# Fitting an antibody Fv to a bacterial glycolate utilization protein

The surface this antibody covers on a bacterial glycolate utilization protein is made of helices, loops and a stretch of strand. The light chain lies mostly over an aromatic patch with an acidic edge, while the heavy chain covers neighboring hydrophobic and polar side chains.

Target sequence: MITIDDARRVIAAGEARANEIGVPVNIAVLDAGAHLKAFSRMDGAVLGSIDLAMGKARTAVLFQTTSEAVWEYCKPGAPAHGLELSNGGLTPFAGGISLFARDGTVIGAVGVSGGAVPQDLEIAQAAAASVA

Starting Fv: VH: EVQLVQSGAEVKKPGESLKISCKGSGYSKYYYFIGWVRQMPGKGLEWMGIINPYNGYIRYSPSFQGQVTISADKSITTAYLQWSSLKASDTAMYYCARAKKYDRFILDYWGQGTLVTVSS VL: DIVMTQTPLSSPVTLGQPASISCRSSQSLLHAEIMQYLSWLQQRPGQPPRLLIYKAIFRFSGVPDRFSGSGAGTDFTLKISRVEAEDVGVYYCMQSLSQTLTFGGGTKVEIK

The predicted pose of the binder on its target:
Amino acid sequence: MITIDDARRVIAAGEARANEIGVPVNIAVLDAGAHLKAFSRMDGAVLGSIDLAMGKARTAVLFQTTSEAVWEYCKPGAPAHGLELSNGGLTPFAGGISLFARDGTVIGAVGVSGGAVPQDLEIAQAAAASVA
Amino acid sequence: EVQLVQSGAEVKKPGESLKISCKGSGYSKYYYFIGWVRQMPGKGLEWMGIINPYNGYIRYSPSFQGQVTISADKSITTAYLQWSSLKASDTAMYYCARAKKYDRFILDYWGQGTLVTVSS
Amino acid sequence: DIVMTQTPLSSPVTLGQPASISCRSSQSLLHAEIMQYLSWLQQRPGQPPRLLIYKAIFRFSGVPDRFSGSGAGTDFTLKISRVEAEDVGVYYCMQSLSQTLTFGGGTKVEIK
């Protein structure tokens, strides 16, 4: 289970990378039960991305992977096309990353939204790297 | 463009030490580990272990625990495989591969291989 | 550890004909109800391995569509719909569900 201290480190690492590349974002940290643990709305971040940041993190933790990996199953022609309509709606594109303890158990997830999808991913990767 | 570039072939005698390298480039190092795989002459693939070059976390295959040392230099995104005392049975091709940390270590991009020959 | 068993050991195939390679795992490779952590690798003569198929069914970037993966649980298949000369080599399955990655013993595809 992710601690508040871990969640603060994740957010700080994400904000640092966002500032380095000049992209204000929303950063959501969820626990292993997909409940909100911490959130940062950087000044200038797009309001529509508040829900997307949480949705990306939720999508990642519910499937214990990345939000991008879930898209492989949702896309037209894929084995689970329509999956994105489940769970109250999923956000299956890059920017959500499950967080793992050293023993490989899922302790939460981070979600980033506010820039272009590759920028969101870069920021999410930096944030996720702060947790062992 | 994703690249894994390994150090060159080595010819050694039994008892000598050796350290070979694998340098990754063209991708975010925060998202990936480097894995090492051995292929003995005429044989299949054997996973040796993985390392997170960012924080130094290492996991060895049980078969290789205590037989080799895996290490990394995060400043240059380079992983190393090291023997303190080579044996003739260490003669093999050694590959590094990029392992997807957040997608259960799928090995997607592979280095060109380093041939290690140990003979008297 | 999860044991990976491949059949056949060797698959001589006439050029332009299909090839089929089987991989069986000692445990289910299913994760989170939908993901099968089985990869297929190709190793051409004198070359490093390359990823063909990941998560049982998805082709990796740059892999021709004549390669397809199928299967679930413990039984998986790689198919080459129409074998070309460049497809000669050894094919390995690999599981990454567990924290100890393991490979099948390999299947040699050759032109007869």

Numbering runs sequentially along each chain, not by an antibody scheme. All structures and binding changes here are computed, and none is measured experimentally. Each round is built on and compared with the current lead, initially the starting Fv.

## Round 1: light Ala32Gly and light Ile57Met

With light Ala32Gly and Ile57Met, predicted affinity falls and the lead stays. Light Ala32 in CDR-L1 rests against target Phe63, and light Ile57 in CDR-L2 against target Pro79. Glycine removes a methyl group and methionine replaces a branched side chain with a flexible one, so either could loosen the packing. The variant cannot be placed reliably on the target, which leaves its contacts unknown.

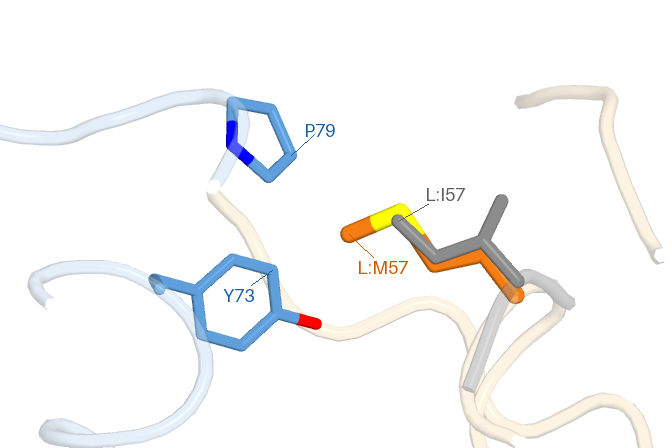
Light Ile57Met near target Tyr73 and Pro79, with the old side chain gray, the new one orange and target residues blue. Only one of the repeated predictions is pictured each time, with dashes for its possible hydrogen bonds; the discussion ignores those that don't recur across predictions.

## Round 2: heavy Asn55Val and heavy Tyr102Ile

Heavy Asn55Val with Tyr102Ile is predicted to be strongly deleterious and is dropped. Heavy Tyr102 in CDR-H3 lies against target Thr66, Ile97, Phe100 and Ala128, whereas heavy Asn55 in CDR-H2 only grazes target Ala132. No dependable complex emerges. Isoleucine is hydrophobic but probably cannot span the patch as a ring does, although the swaps are not tested separately.

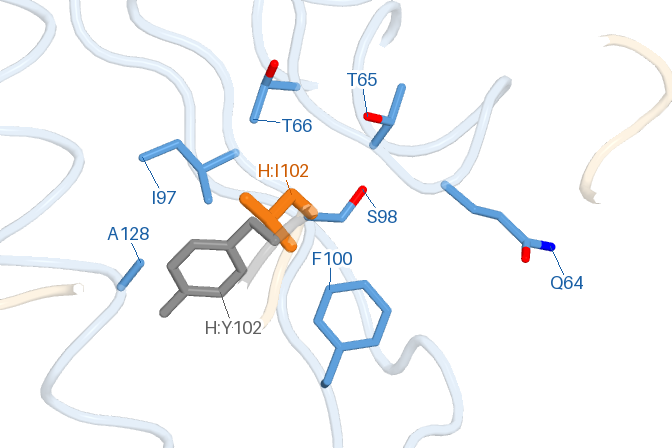
Heavy Tyr102Ile among target Thr66, Ile97, Phe100 and Ala128.

## Round 3: heavy Asp103Tyr and light Ile34Tyr

Heavy Asp103Tyr plus light Ile34Tyr makes a much poorer predicted binder, so neither is kept. In the lead, heavy Asp103 in CDR-H3 hydrogen-bonds to target Thr65, and light Ile34 in CDR-L1 sits against target Phe63 and Tyr73. The new binding mode is uncertain, but a bulky ring could crowd either site.

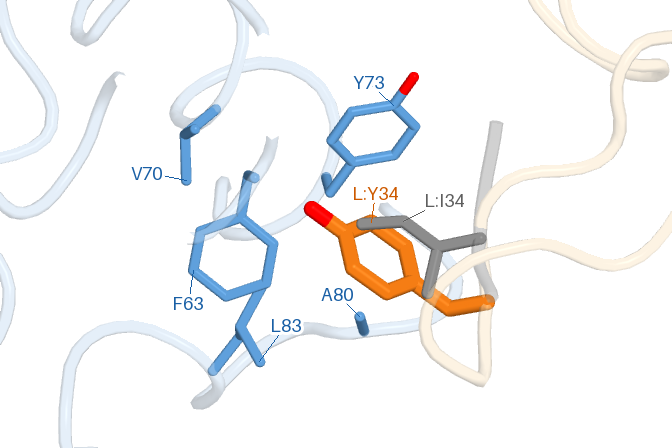
Light Ile34Tyr beside target Phe63, Val70, Tyr73 and Leu83.

## Round 4: heavy Tyr30Trp and heavy Asp103Leu

Together, heavy Tyr30Trp and Asp103Leu are computed to be highly unfavorable and are discarded. Heavy Tyr30 in CDR-H1 leans on target Gln125, where tryptophan would need more room. Leucine's side chain cannot replace the aspartate's hydrogen bond to target Thr65. Without a trustworthy structure, both explanations remain inferences.

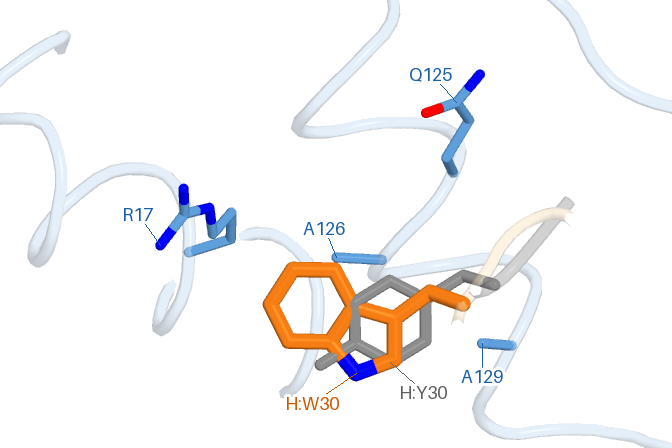
Heavy Tyr30Trp near target Arg17, Gln125 and Ala129.

## Round 5: heavy Asn52Asp and light Leu97Val

With heavy Asn52Asp and light Leu97Val, predicted affinity rises sharply, and this variant becomes the current lead. Neither position, in CDR-H2 and CDR-L3 respectively, touches the target consistently before or after.

The gains appear elsewhere. Heavy Tyr57 now hydrogen-bonds to the backbone of target Arg102, light His31 hydrogen-bonds to target Gln64, and light Lys55 lies against target Tyr73. The swaps may help the loops settle into a better fit, but neither can be credited alone.

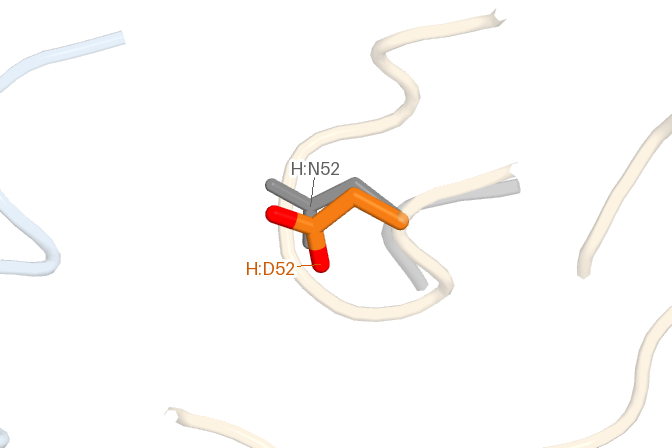
Heavy Asn52Asp, with no target residue near enough to draw.

## Round 6: light Tyr54Asn and light Ile57Tyr

Light Tyr54Asn with Ile57Tyr is predicted to be deleterious, leaving the lead unchanged. Light Tyr54, a framework residue, rests on target Glu72 and hydrogen-bonds to it. Asparagine makes no lasting contact, probably because it is too short. The tyrosine at light 57 still meets target Pro79.

Elsewhere, heavy Tyr54 loses target Ala129, and light Met35 loses target Phe63 and Thr65, suggesting a wider shift.

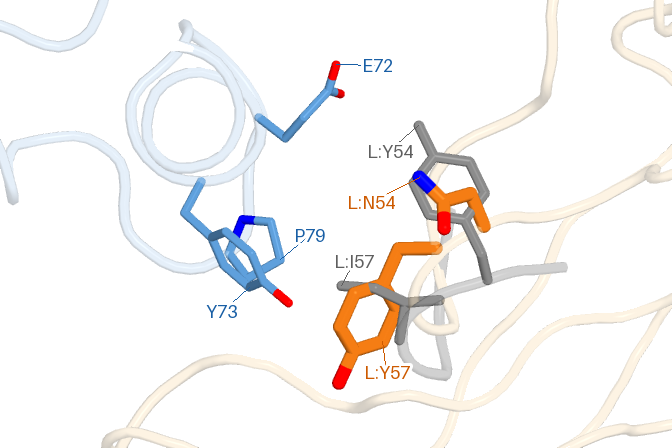
Light Ile57Tyr and Tyr54Asn with target Glu72, Tyr73 and Pro79.

## Round 7: heavy Tyr57Arg and light Ile34Asp

The variant carrying heavy Tyr57Arg and light Ile34Asp is a far poorer predicted binder and is set aside. Heavy Tyr57 in CDR-H2 lies along target Arg102 and bonds to its backbone. Arginine touches target Ala132 instead and brings a positive charge close to that of target Arg102.

Aspartate at light 34 keeps contact with target Tyr73 and adds a backbone hydrogen bond to it, but loses target Phe63. Light His31 also loses its bond to target Gln64. Repulsion at one site and a carboxylate in an aromatic patch at the other are both plausible costs.

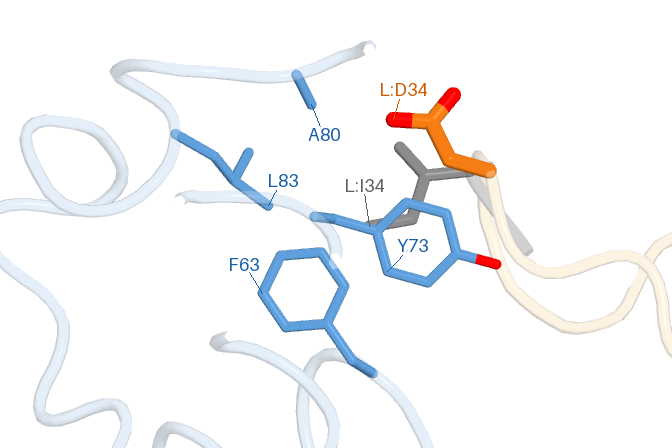
Light Ile34Asp next to target Phe63, Tyr73, Ala80 and Leu83.

## Round 8: heavy Tyr57Arg and light Tyr54Pro

Pairing heavy Tyr57Arg with light Tyr54Pro is computed to be unfavorable, and the lead holds. The arginine touches target Arg102 and Ala132 and bonds to the latter's backbone, but the like charges remain close. Proline gives up the tyrosine's contacts with target Glu72, and light Lys55 comes off target Tyr73.

The drop is smaller than in round 7, which shares the arginine. On that background, light Ile34Asp appears costlier than light Tyr54Pro.

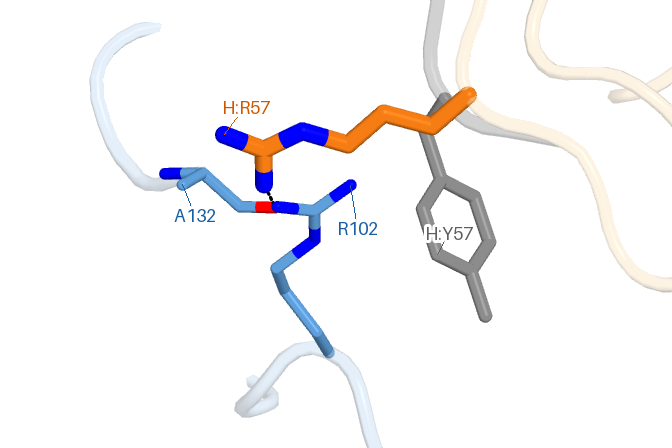
Heavy Tyr57Arg with target Arg102 and Ala132.

## Round 9: light Met35Asp and light Tyr37Phe

After light Met35Asp and Tyr37Phe, both in CDR-L1, predicted affinity falls steeply, and both swaps are dropped. Light Met35 covers target Phe63, Thr65 and Tyr73, while light Tyr37 just brushes target Thr65. The new contacts are unresolved. Burying a charge against aromatic rings seems the likelier problem, though the lost hydroxyl could also matter.

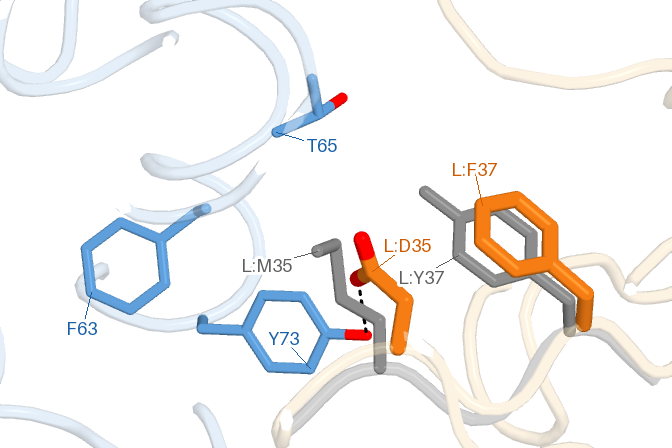
Light Met35Asp and Tyr37Phe near target Phe63, Thr65 and Tyr73.

## Round 10: heavy Ser28Gly and heavy Tyr102Arg

Heavy Ser28Gly plus Tyr102Arg is predicted to be severely deleterious and is not carried forward. Heavy Ser28 in CDR-H1 hydrogen-bonds to target Gln125, and heavy Tyr102 covers target Ile97, Phe100 and Ala128. The variant has no reliable placement. Glycine removes a hydroxyl, and arginine presumably suits the hydrophobic patch poorly. As in round 2, the result fits a preference for a ring at heavy 102.

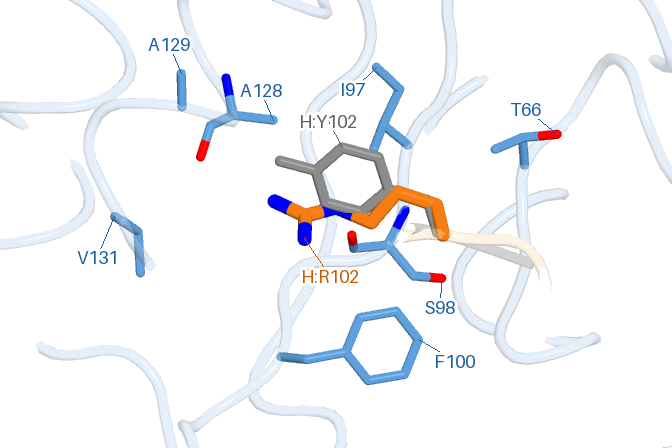
Heavy Tyr102Arg among target Thr66, Ile97, Phe100 and Ala128.

## Round 11: heavy Asp103Asn and light Ala32Pro

Heavy Asp103Asn with light Ala32Pro gives a much poorer predicted binder, so the lead stands. The original residues bond to target Thr65 and touch target Phe63, respectively, and their replacements cannot be positioned with confidence. Asparagine keeps aspartate's shape but loses its charge, which may weaken the hydrogen bond. Proline may distort CDR-L1.

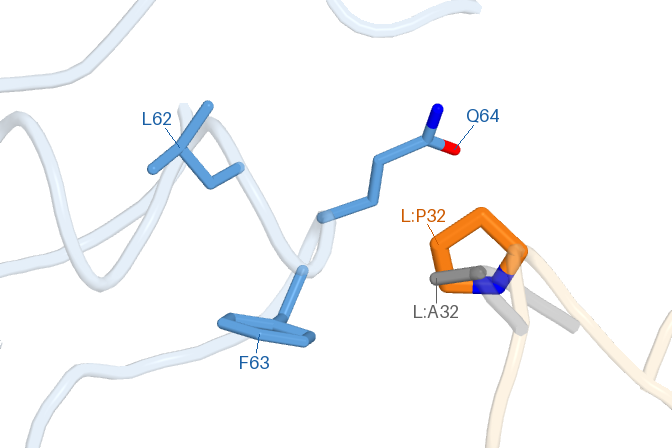
Light Ala32Pro beside target Leu62, Phe63 and Gln64.

## Round 12: heavy Asp103Asn and light Gln99Arg

Combining heavy Asp103Asn with light Gln99Arg is computed to be very unfavorable, and neither is retained. Light Gln99 in CDR-L3 hydrogen-bonds to the backbone of the target's own Asp103, and a longer arginine may not fit there. No credible complex is available to check this. Another large drop with heavy Asp103Asn hints that the carboxylate facing target Thr65 matters.

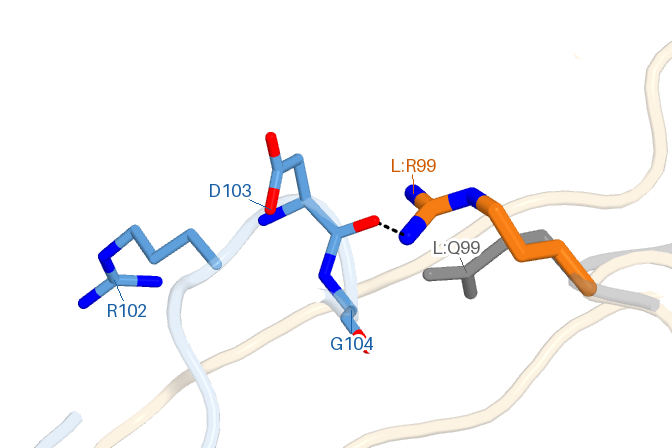
Light Gln99Arg near target Arg102, Asp103 and Gly104.

## Round 13: heavy Ile58Thr and heavy Ile106Gly

Heavy Ile58Thr with Ile106Gly is predicted to be beneficial, making this variant the current lead. Neither site, in CDR-H2 and CDR-H3 respectively, holds a steady target contact in either form.

Heavy Arg104 gains a hydrogen bond to the backbone of target Gly104. Light Gln99 trades its bond to the backbone of target Asp103 for packing against that residue, and light Met35 leaves target Phe63 and Thr65. Glycine may let CDR-H3 adjust, but these mixed changes do not clearly explain the gain.

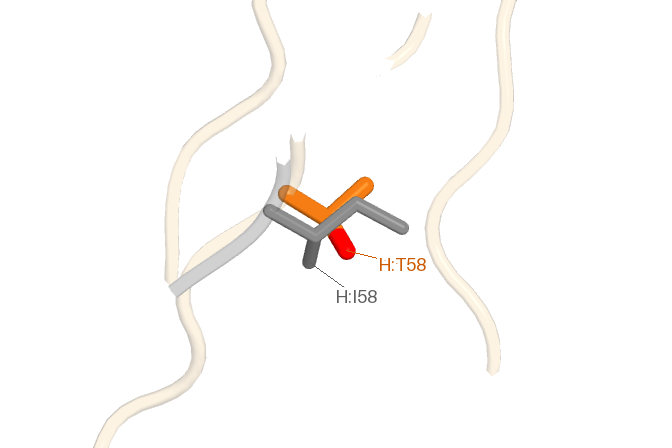
Heavy Ile58Thr, with no target residue close enough to show.

## Round 14: heavy Asp103Arg and light Ile57Asn

With heavy Asp103Arg and light Ile57Asn, predicted affinity falls sharply, and the lead is kept. The first swap reverses the charge of the residue bonded to target Thr65, and the second makes the hydrophobic partner of target Pro79 polar. Either could disrupt its contact, but the variant's binding geometry is too uncertain to tell.

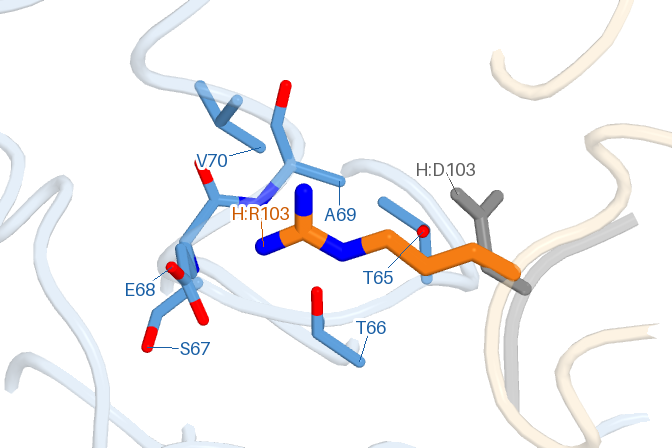
Heavy Asp103Arg, laid onto the earlier design's pose, near target Thr65, Thr66, Glu68 and Ala69.

## The resulting design

The best design overall comes from round 13 and carries heavy Asn52Asp, Ile58Thr and Ile106Gly with light Leu97Val. It is a far better predicted binder than the start, and its interface is modelled with moderate confidence.

Final Fv: VH: EVQLVQSGAEVKKPGESLKISCKGSGYSKYYYFIGWVRQMPGKGLEWMGIIDPYNGYTRYSPSFQGQVTISADKSITTAYLQWSSLKASDTAMYYCARAKKYDRFGLDYWGQGTLVTVSS VL: DIVMTQTPLSSPVTLGQPASISCRSSQSLLHAEIMQYLSWLQQRPGQPPRLLIYKAIFRFSGVPDRFSGSGAGTDFTLKISRVEAEDVGVYYCMQSVSQTLTFGGGTKVEIK

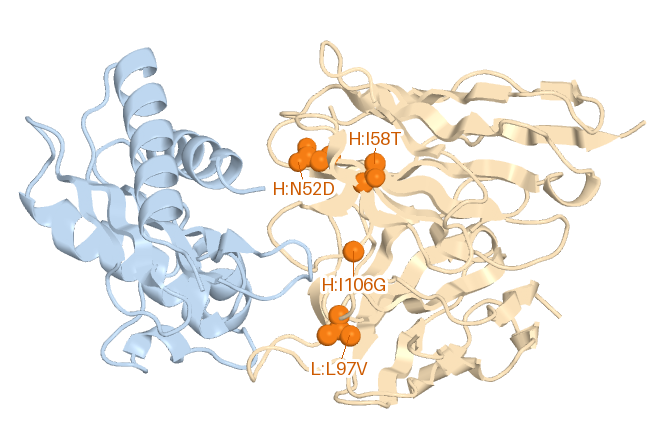
The whole final complex, with the target pale blue, the binder pale orange and side chains that differ from the start as orange spheres.

## What this target wants from a binder

On the heavy chain, the predictions favor an aromatic ring at 102 over target Ile97 and Ala128, and aspartate at 103 facing target Thr65. Heavy Tyr57 and Arg104 add hydrogen bonds to the backbone of target Arg102 and Gly104, a loop that light Gln99 also engages.

On the light chain, they favor nonpolar Ala32, Ile34 and Met35 over the patch formed by target Phe63 and Tyr73, with light Phe58 alongside and light Ile57 on target Pro79. Light His31 and Tyr54 supply hydrogen bonds to target Gln64 and Glu72, respectively.

The predictions argue against replacing heavy Tyr102 or Asp103, putting acids at light 34 or 35, placing a positive charge at heavy 57, or shortening light Tyr54. Because all swaps come in pairs, these preferences are inferred. Both predicted gains come from keeping the contact residues and changing loop positions that make no steady contact with the target.